# Side-chain swaps in a minibinder against a Pseudomonas TAL effector repeat-containing protein

The target is a TAL effector repeat-containing protein from Pseudomonas.

Target sequence: MLKVAAHDGGAQALQALLDKGPALRNAGFSLDNLVKVAANIGGAQALQALLDKGPALRQAGFGPDNLVRIAGNNGGKKTLETLLQIHSQLTRGGVSHDEILTLATKQRGASGALQSKLNELTAAGR

Starting binder sequence: SEREAMRQALEPFERWADENGVSPDSQAILRVLFKQRYEQIRRARDQGASPEEILELIERFVRAFQ

Modelled complex:
């Protein structure tokens, strides 16, 4: 069953696919990937976040498949935003790219996990 | 009937989706999204179902992703 089916969010997700889909396809996201993002609660906001933040996140080394996994989980917009805001600080603190991805792709609580990792580094003076 | 008209509107979408390699899971999701958007439009207009509106929505989608 689609998580978005019981809410007006599904209608917003379809509109976001119509409005932003061509640009997202040009950015390298397949239709199957975009539908995965759209199918979750908050999917419209996650699609917008992929469009707005995807180029900077790609510059930072996060590939399209990983961005879809992040965007398609609960709170995907917030996780993309947090990742963009703090990935450099995590890297400077010695967190590997793979560990950053593991935190960012958690099905729930990914944004909080990223922030908690940064808080750990800060408390340790890193 | 409204149910039959919906099936008829979805048939060209399903053919297009098959031809373009859209997965069965994505097709099922998109069918739900089309129906939800259609219901939102119908509610805002305070009107009964219109098969022309769902067909128009499907055609816009196909055009956006061709």
């Amino acid at each position: 069953m689609l998580k978005v089916a019981a809410h007006d969010g599904g209608a917003q997700a379809l509109q976001a696919l119509l409005d932003k889909g061509p640009a997202l396809r040009n950015a390298g996201f397949s239709l199957d990937n975009l539908v995965k993002v759209a199918a979750n609660i908050g999917g419209a906001q996650a699609l917008q976040a992929l469009l707005d933040k995807g180029p900077a996140l790609r510059q930072a080394g996060f590939g399209p498949d990983n961005l879809v996994r992040i965007a398609g989980n609960n709170g995907g917009k917030k996780t993309l935003e947090t990742l963009l805001q703090i990935h450099s600080q995590l890297t400077r603190g010695g967190v590997s790219h793979d560990e950053i991805l593991t935190l960012a792709t958690k099905q729930r609580g990914a944004s909080g996990a990223l922030q908690s990792k940064l808080n750990e580094l800060t408390a340790a003076g890193r | 009937s409204e149910r039959e008209a919906m099936r008829q509107a979805l048939e060209p979408f399903e053919r297009w989706a098959d031809e373009n390699g859209v997965s069965p899971d994505s097709q099922a999701i998109l069918r739900v999204l089309f129906k939800q958007r259609y219901e939102q439009i119908r509610r805002a207009r305070d009107q009964g179902a219109s098969p022309e509106e769902i067909l128009e929505l499907i055609e816009r989608f196909v055009r956006a992703f061709q």

All structures and effects described here come from comparing computed models, and none is measured.

## Mutant 1

Swapping Phe34→Trp, Arg37→Phe and Gln40→Val in the binder is predicted to diminish binding sharply relative to the template, the best design so far and here the starting sequence. In the template, these helix 2 residues cover target Ala11 and Leu14. The mutant cannot be placed reliably on the target. Larger rings may crowd this patch, but no individual swap can be blamed.

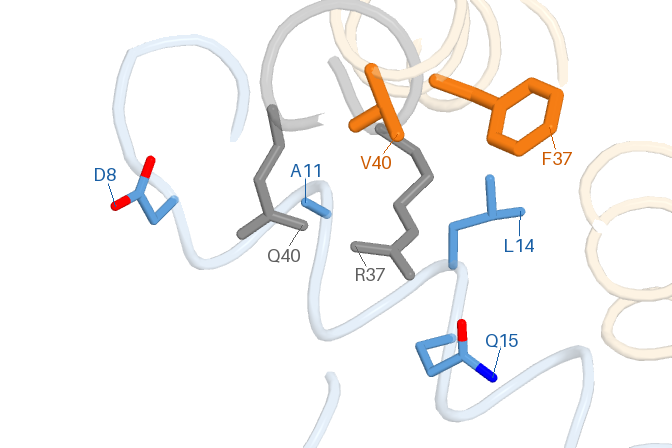
Arg37→Phe and Gln40→Val are overlaid on the template's pose near target Asp8, Ala11, Leu14 and Gln15, with old side chains gray, new ones orange and target residues blue. Only one of the repeated predictions is pictured each time, with dashes for its possible hydrogen bonds; some don't hold up in repeat predictions, and the text doesn't count them.

## Mutant 2

Ser26→Ile alone scores far below the template. Binder Ser26, in helix 2, hydrogen-bonds to target Asp32 and rests against Val35. Isoleucine has no hydroxyl to offer the carboxylate, which may be why no dependable binding mode emerges in this background.

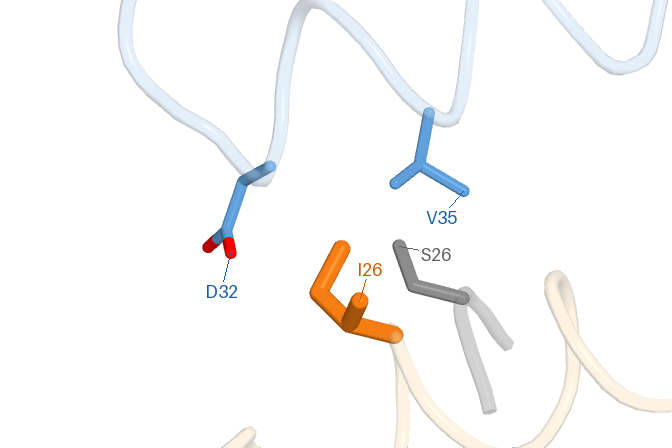
Ser26→Ile is shown beside target Asp32 and Val35.

## Mutant 3

The combination Leu30→Trp, Leu33→Val and Gln36→Tyr underperforms severely in silico. Along the template's helix 2, Leu30 meets target Val35, Leu33 covers Gly10 and Leu14, and Gln36 hydrogen-bonds to the Ala5 backbone. The mutant's placement is uncertain. Adding bulky rings while shortening the residue between them could spoil a close fit.

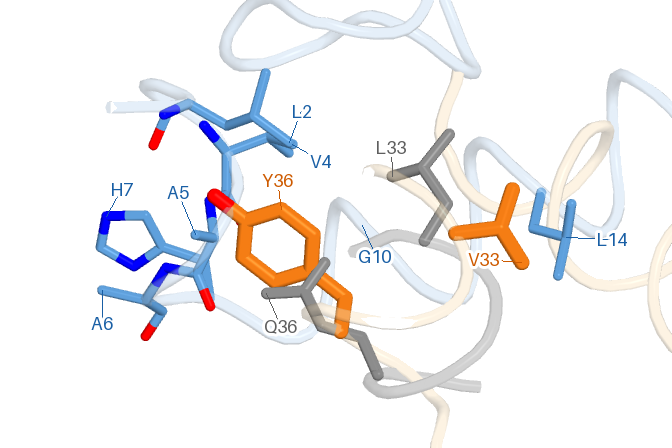
Gln36→Tyr and Leu33→Val are overlaid on the template's pose near target Leu2, Ala5, Gly10 and Leu14.

## Mutant 4

Leu57→Phe is predicted to be neutral, and the template is retained. This helix 3 position keeps its contact with target Leu14 and now reaches Leu18, which binder Phe61 gives up. Binder Val22 also gains target Leu31. The new ring appears mostly to redistribute hydrophobic packing.

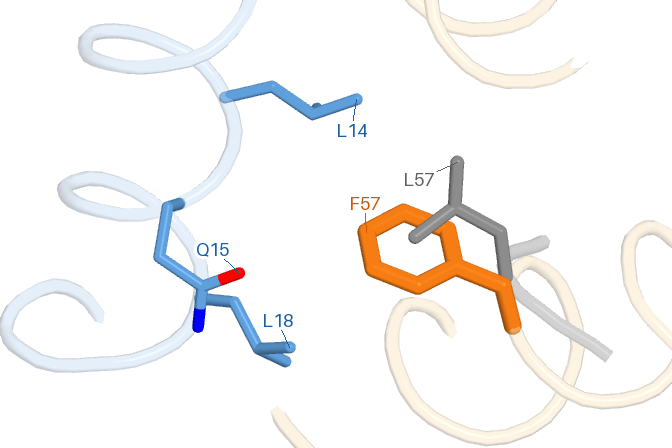
Leu57→Phe is shown with target Leu14, Gln15 and Leu18.

## Mutant 5

Together, Val22→Asn, Gln40→Ala and Phe61→Met are expected to reduce affinity greatly. In the template, the binder's loop residue Val22 only grazes the target, Gln40 lies on target Ala11, and Phe61 spans target Leu14, Leu17, Leu18 and Leu31. No reliable complex is obtained, so the contribution of each swap remains unresolved.

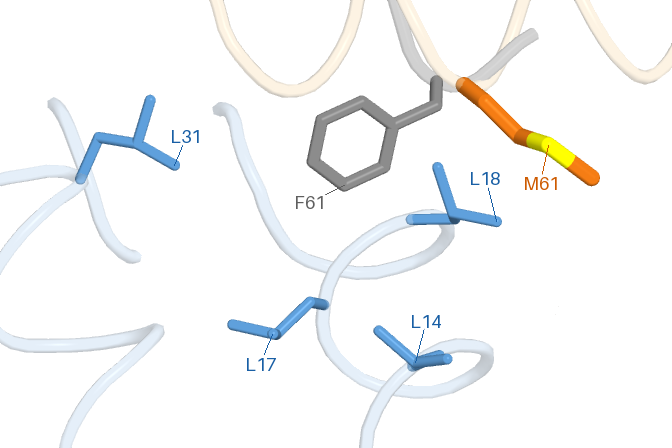
Phe61→Met is shown with target Leu14, Leu17, Leu18 and Leu31.

## Mutant 6

With Val22→Ile, Ile29→Ala and Gln36→Arg, the binder scores below the template. Binder Ile22 gains target Leu31, and Arg36 preserves the hydrogen bond to the target's Ala5 backbone. In helix 2, however, Ala29 only brushes target Leu2, Val35 and Ala39, which isoleucine covered, and binder Val32 loses Leu2. This thinner packing is a plausible cause, although it is not tested separately.

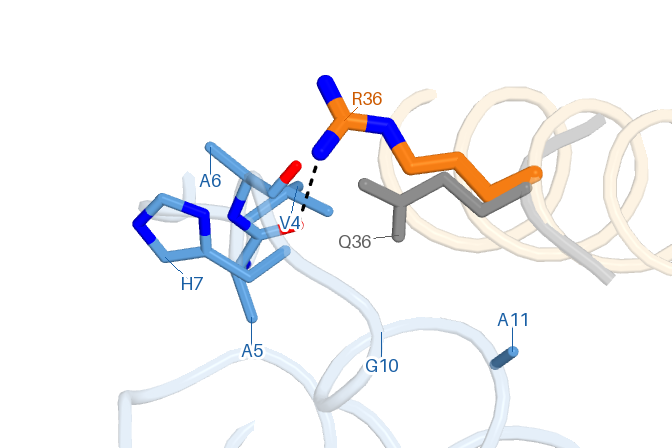
Gln36→Arg is shown near target Ala5, Ala6, His7 and Gly10.

## Mutant 7

Pairing Phe34→Leu with Phe65→Met is predicted to be deleterious. Binder Leu34 still reaches target Leu14. At the end of helix 3, Met65 keeps target Leu31 and the backbone hydrogen bond to Arg25, but loses the ring's packing against Leu17, Gly21 and Arg25. Binder Phe61 also leaves Leu31, while Ala64 gains Leu18. Methionine may cover this broad patch less well than a flat ring does.

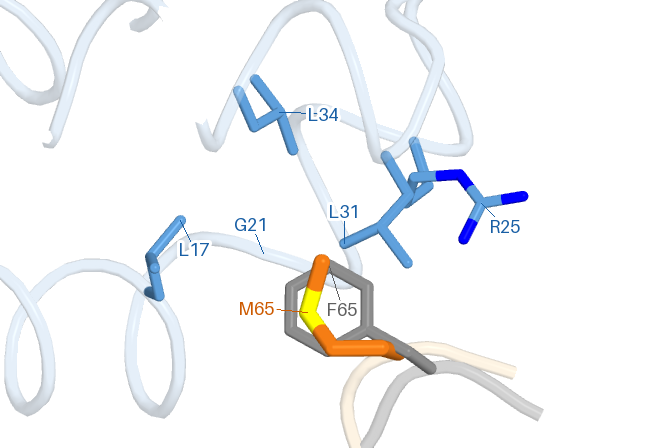
Phe65→Met is shown with target Leu17, Gly21, Arg25 and Leu31.

## Mutant 8

Gln36→Ala with Ala64→Leu is predicted to boost binding, and this mutant becomes the template. Binder Ala36 gives up the hydrogen bond to the target's Ala5 backbone and sits against Ala6, His7 and Gly10. In helix 3, Leu64 rests on target Leu18 and Pro22, which alanine scarcely reached, and binder Leu33 gains target Ala13. A closer approach at one site and fuller hydrophobic coverage at the other could both contribute.

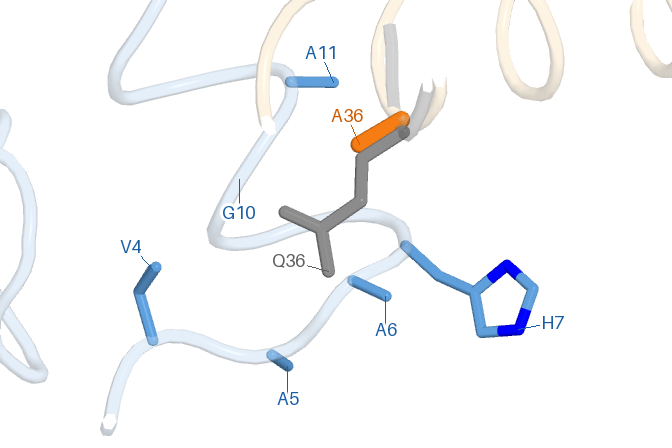
Gln36→Ala is shown near target Ala5, Ala6, His7 and Gly10.

## Mutant 9

Introducing Ser26→Glu, Ala36→Val and Phe65→Trp gives a binder that scores far below the template. It has no trustworthy position on the target. Glutamate would put a negative charge where serine bonded to target Asp32, so repulsion is one possible cause. Valine and tryptophan also add bulk at occupied sites, near target Gly10 and Leu17 respectively.

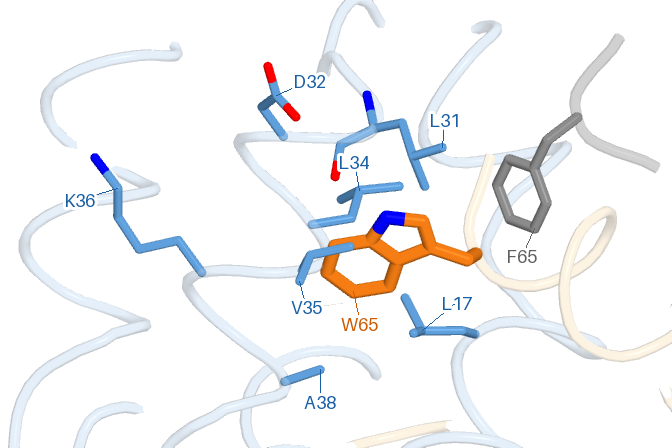
Phe65→Trp is overlaid on the template's pose near target Leu17, Leu31, Leu34 and Val35.

## Mutant 10

The single swap Ile54→Pro outperforms the template in silico and is carried forward. Neither residue makes a persistent contact with the target, so the contacts do not explain the gain. Proline restricts the backbone and might alter how the binder's helix 3 sits.

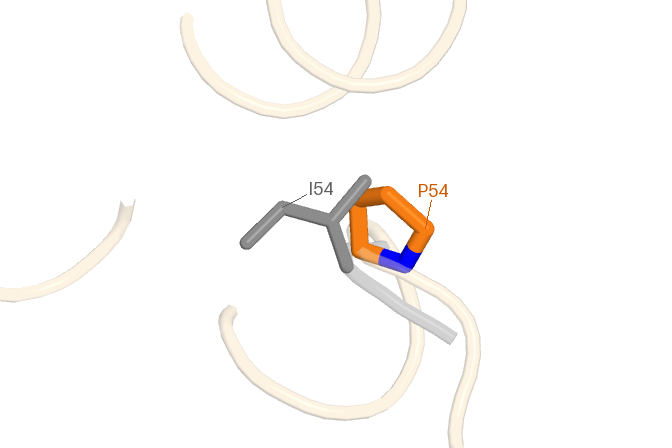
Ile54→Pro is shown with no target residue close enough to draw.

## Mutant 11

Ala36→Val with Leu57→Ile is expected to leave affinity about unchanged, and neither swap is kept. Binder residue 36 shifts from target Gly10 to Ala11, and residue 57 from Leu14 to Leu18. Binder Phe65 gains target Pro22, while Arg43, in helix 2, loses its salt bridge to target Asp8. These exchanges appear to balance.

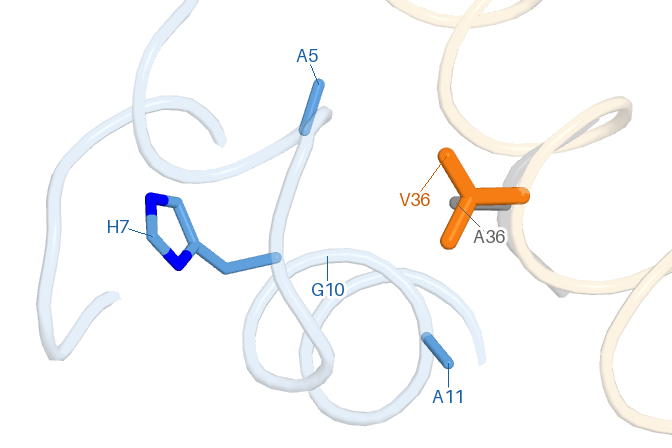
Ala36→Val is shown with target Ala5, His7, Gly10 and Ala11.

## Mutant 12

Ala5→Arg, Lys35→Val and Gln40→Arg in the binder are together predicted to diminish binding. Binder positions 5 and 35 have no lasting target contact before or after. Arg40 stays on target Ala11 and forms a salt bridge with Asp8, but binder Arg43 loses its own. The ion pair merely changes hands, and the contacts do not clearly account for the decline.

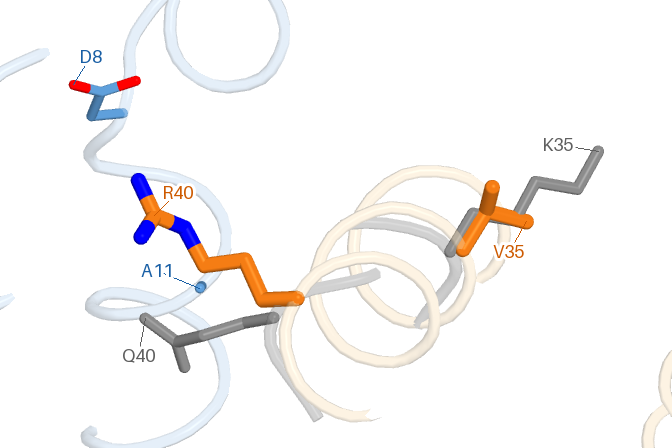
Gln40→Arg and Lys35→Val are shown with target Asp8 and Ala11.

## Mutant 13

Ser26→Lys with Gln66→Met underperforms the template by a wide margin in silico. Binder Lys26 lies against target Asp32, Val35 and Lys36, losing serine's hydrogen bond without forming a salt bridge. Its charge may be poorly accommodated beside target Lys36. The binder's terminal residue 66 stays clear of the target in both forms.

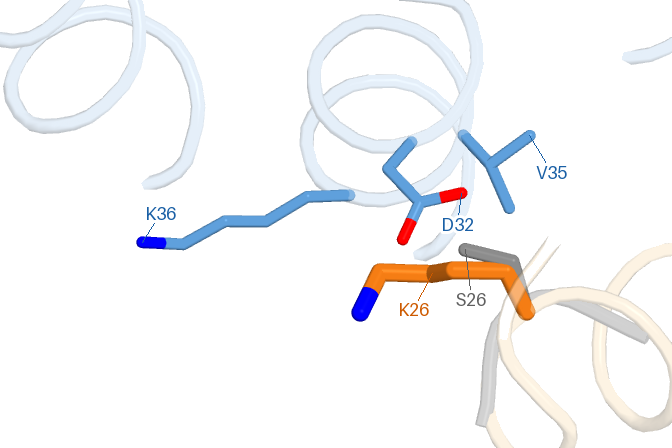
Ser26→Lys is shown with target Asp32, Val35 and Lys36.

## Mutant 14

Ile29→Leu and Phe61→Val are jointly predicted to be strongly deleterious. Binder Leu29 keeps target Val35 and Ala39 but trades Leu2 for Lys36, while Val61 hardly reaches the leucine cluster that phenylalanine covered. Binder Ser23 loses its backbone hydrogen bond to target Asp32, Ser26 leaves Val35, and Phe34 leaves Leu14. Binder Arg60 gains packing on target Leu18 and a salt bridge to Asp19, apparently too little to compensate.

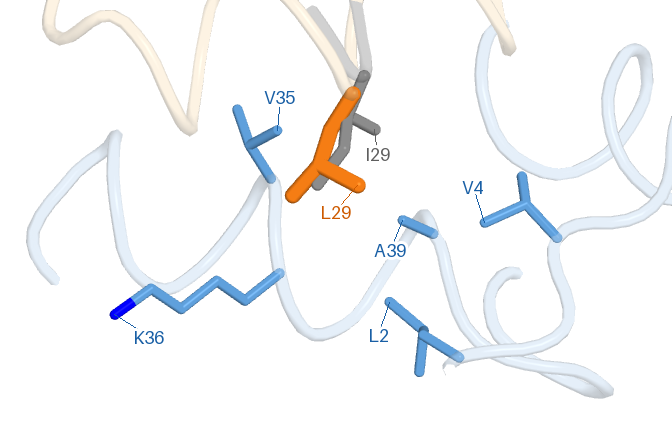
Ile29→Leu is shown with target Leu2, Val35, Lys36 and Ala39.

## Mutant 15

A large reduction in affinity is expected from Arg37→His, Gln40→Arg and Phe61→Leu. Binder His37 stays on target Ala11 and Leu14 but lacks the hydrogen bond that Arg37 makes to Gln15 in this template. Arg40 still meets only Ala11, and Leu61 retains only Leu18 of the target's leucine cluster. Binder Phe65 loses target Leu17 and Gly21, and Ser23 loses its backbone bond to Asp32. These losses seem to outweigh the gains, which include binder Arg60 pairing with target Asp19.

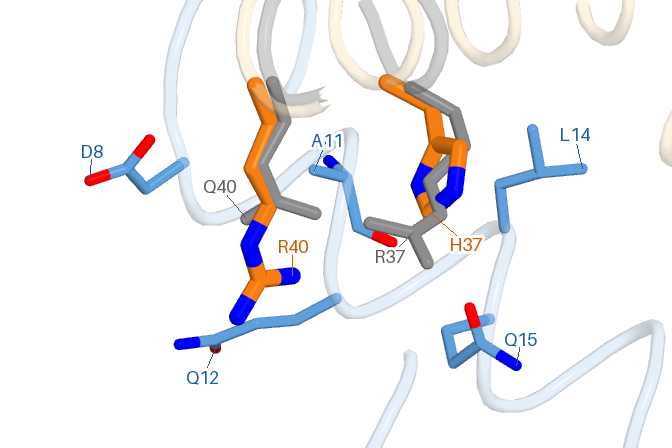
Arg37→His and Gln40→Arg are shown with target Asp8, Ala11, Leu14 and Gln15.

## Mutant 16

The pair Ser26→Lys and Leu30→Met scores far below the template. Both binder positions normally rest on target Val35, and the mutant yields no dependable complex. Its shared swap with mutant 13 casts suspicion on Lys26, although neither mutant tests lysine alone.

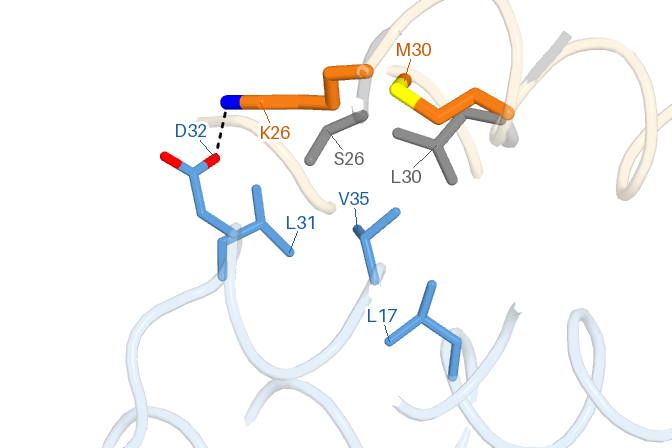
Ser26→Lys and Leu30→Met are shown with target Leu17, Leu31, Asp32 and Val35.

## Mutant 17

Ser26→Ile, Val32→Thr and Phe61→Ile are together expected to enhance affinity, and all are carried forward. Binder Ile26 lies against target Asp32, Val35 and Lys36, while the hydrogen bonds from binder residues 23 and 26 to Asp32 disappear. Thr32 keeps valine's contact with target Ala5, and Ile61 retains only Leu14, which binder Phe34 leaves. Binder Ile29 gains target Lys36, and Arg60 gains Leu18 and a salt bridge to Asp19.

Binder Leu64 now covers much of the target patch around Leu17 and Leu31, suggesting a repacked interface. Ser26→Ile was strongly deleterious in silico in mutant 2, and the Arg60 salt bridge also appeared in mutants 14 and 15, so the gain probably depends on the combination and its background.

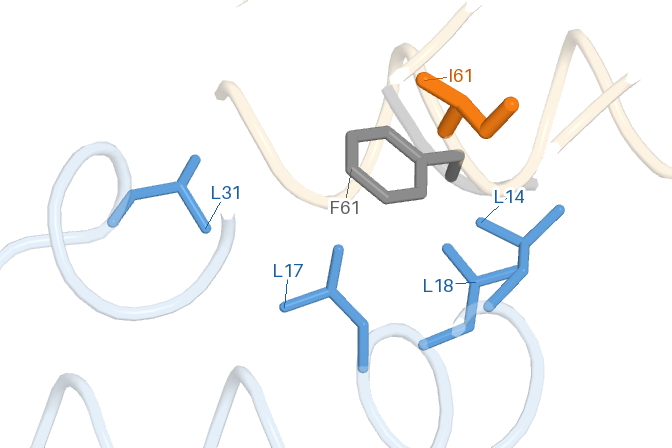
Phe61→Ile is shown with target Leu14, Leu17, Leu18 and Leu31.

## Mutant 18

With Ile29→Thr, Thr32→Val and Leu64→Phe, the binder underperforms the template in silico. Binder Thr29 keeps target Val35 but loses Lys36 and Ala39, and Val32 leaves Ala5, only skimming Val4. Phe64 retains target Leu17, Leu18, Gly21, Leu31 and the backbone hydrogen bond to Arg25, but loses Pro22. Each site sheds packing, so the cost may be shared.

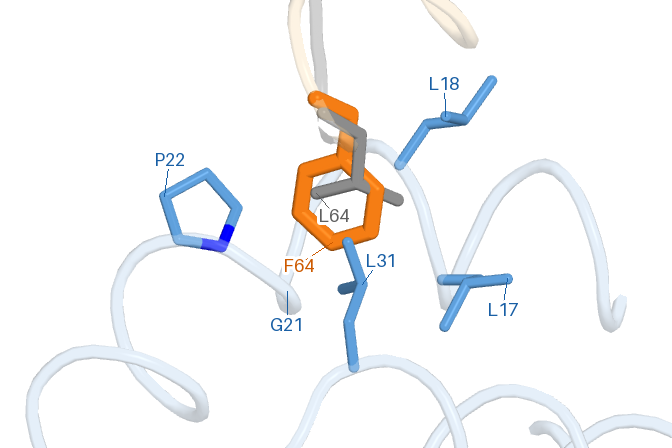
Leu64→Phe is shown with target Leu17, Leu18, Gly21, Pro22 and Leu31.

## Best design and the target's preferences

Mutant 17 is the best design overall, scoring far above the starting binder with a confidently modelled interface. It carries Ser26→Ile, Val32→Thr, Gln36→Ala, Ile54→Pro, Phe61→Ile and Ala64→Leu.

Final binder sequence: SEREAMRQALEPFERWADENGVSPDIQAILRTLFKARYEQIRRARDQGASPEEPLELIERIVRLFQ

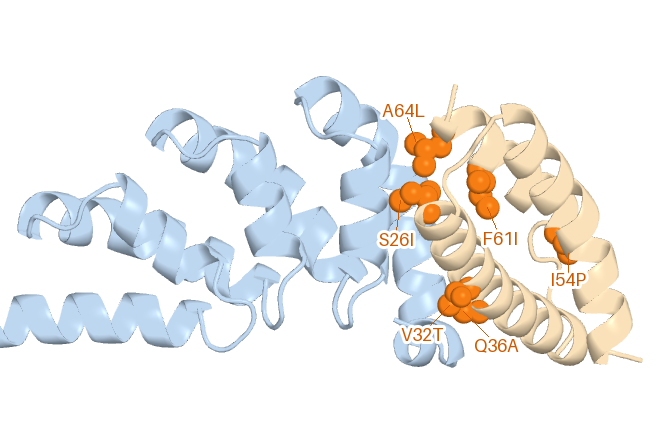
The final complex is shown with the target pale blue, the binder pale orange and side chains that differ from the start as orange spheres.

The predictions favor a largely hydrophobic face built from binder helices 2 and 3. Aliphatic side chains at binder positions 26, 29 and 30 cover target Val35, while Leu33, Leu57 and Ile61 gather around target Leu14. Binder Leu64 spans the target patch from Leu17 to Pro22 and shares Leu31 with Phe65. Compact residues suit binder positions 32 and 36, opposite target Ala5, Gly10 and Ala11. Binder Arg37 and Gln40 also lie over Ala11, and Arg43 and Arg60 complement target Asp8 and Asp19. Proline is favored at binder position 54 despite making no steady contact.

Features to avoid, as inferred from combined swaps, are a charge at binder position 26, a shortened side chain at 29, new aromatic bulk along helix 2, and replacement of Phe65. Positions 26 and 61 appear to depend on context, since the predictions favor isoleucine there only as part of the repacked interface.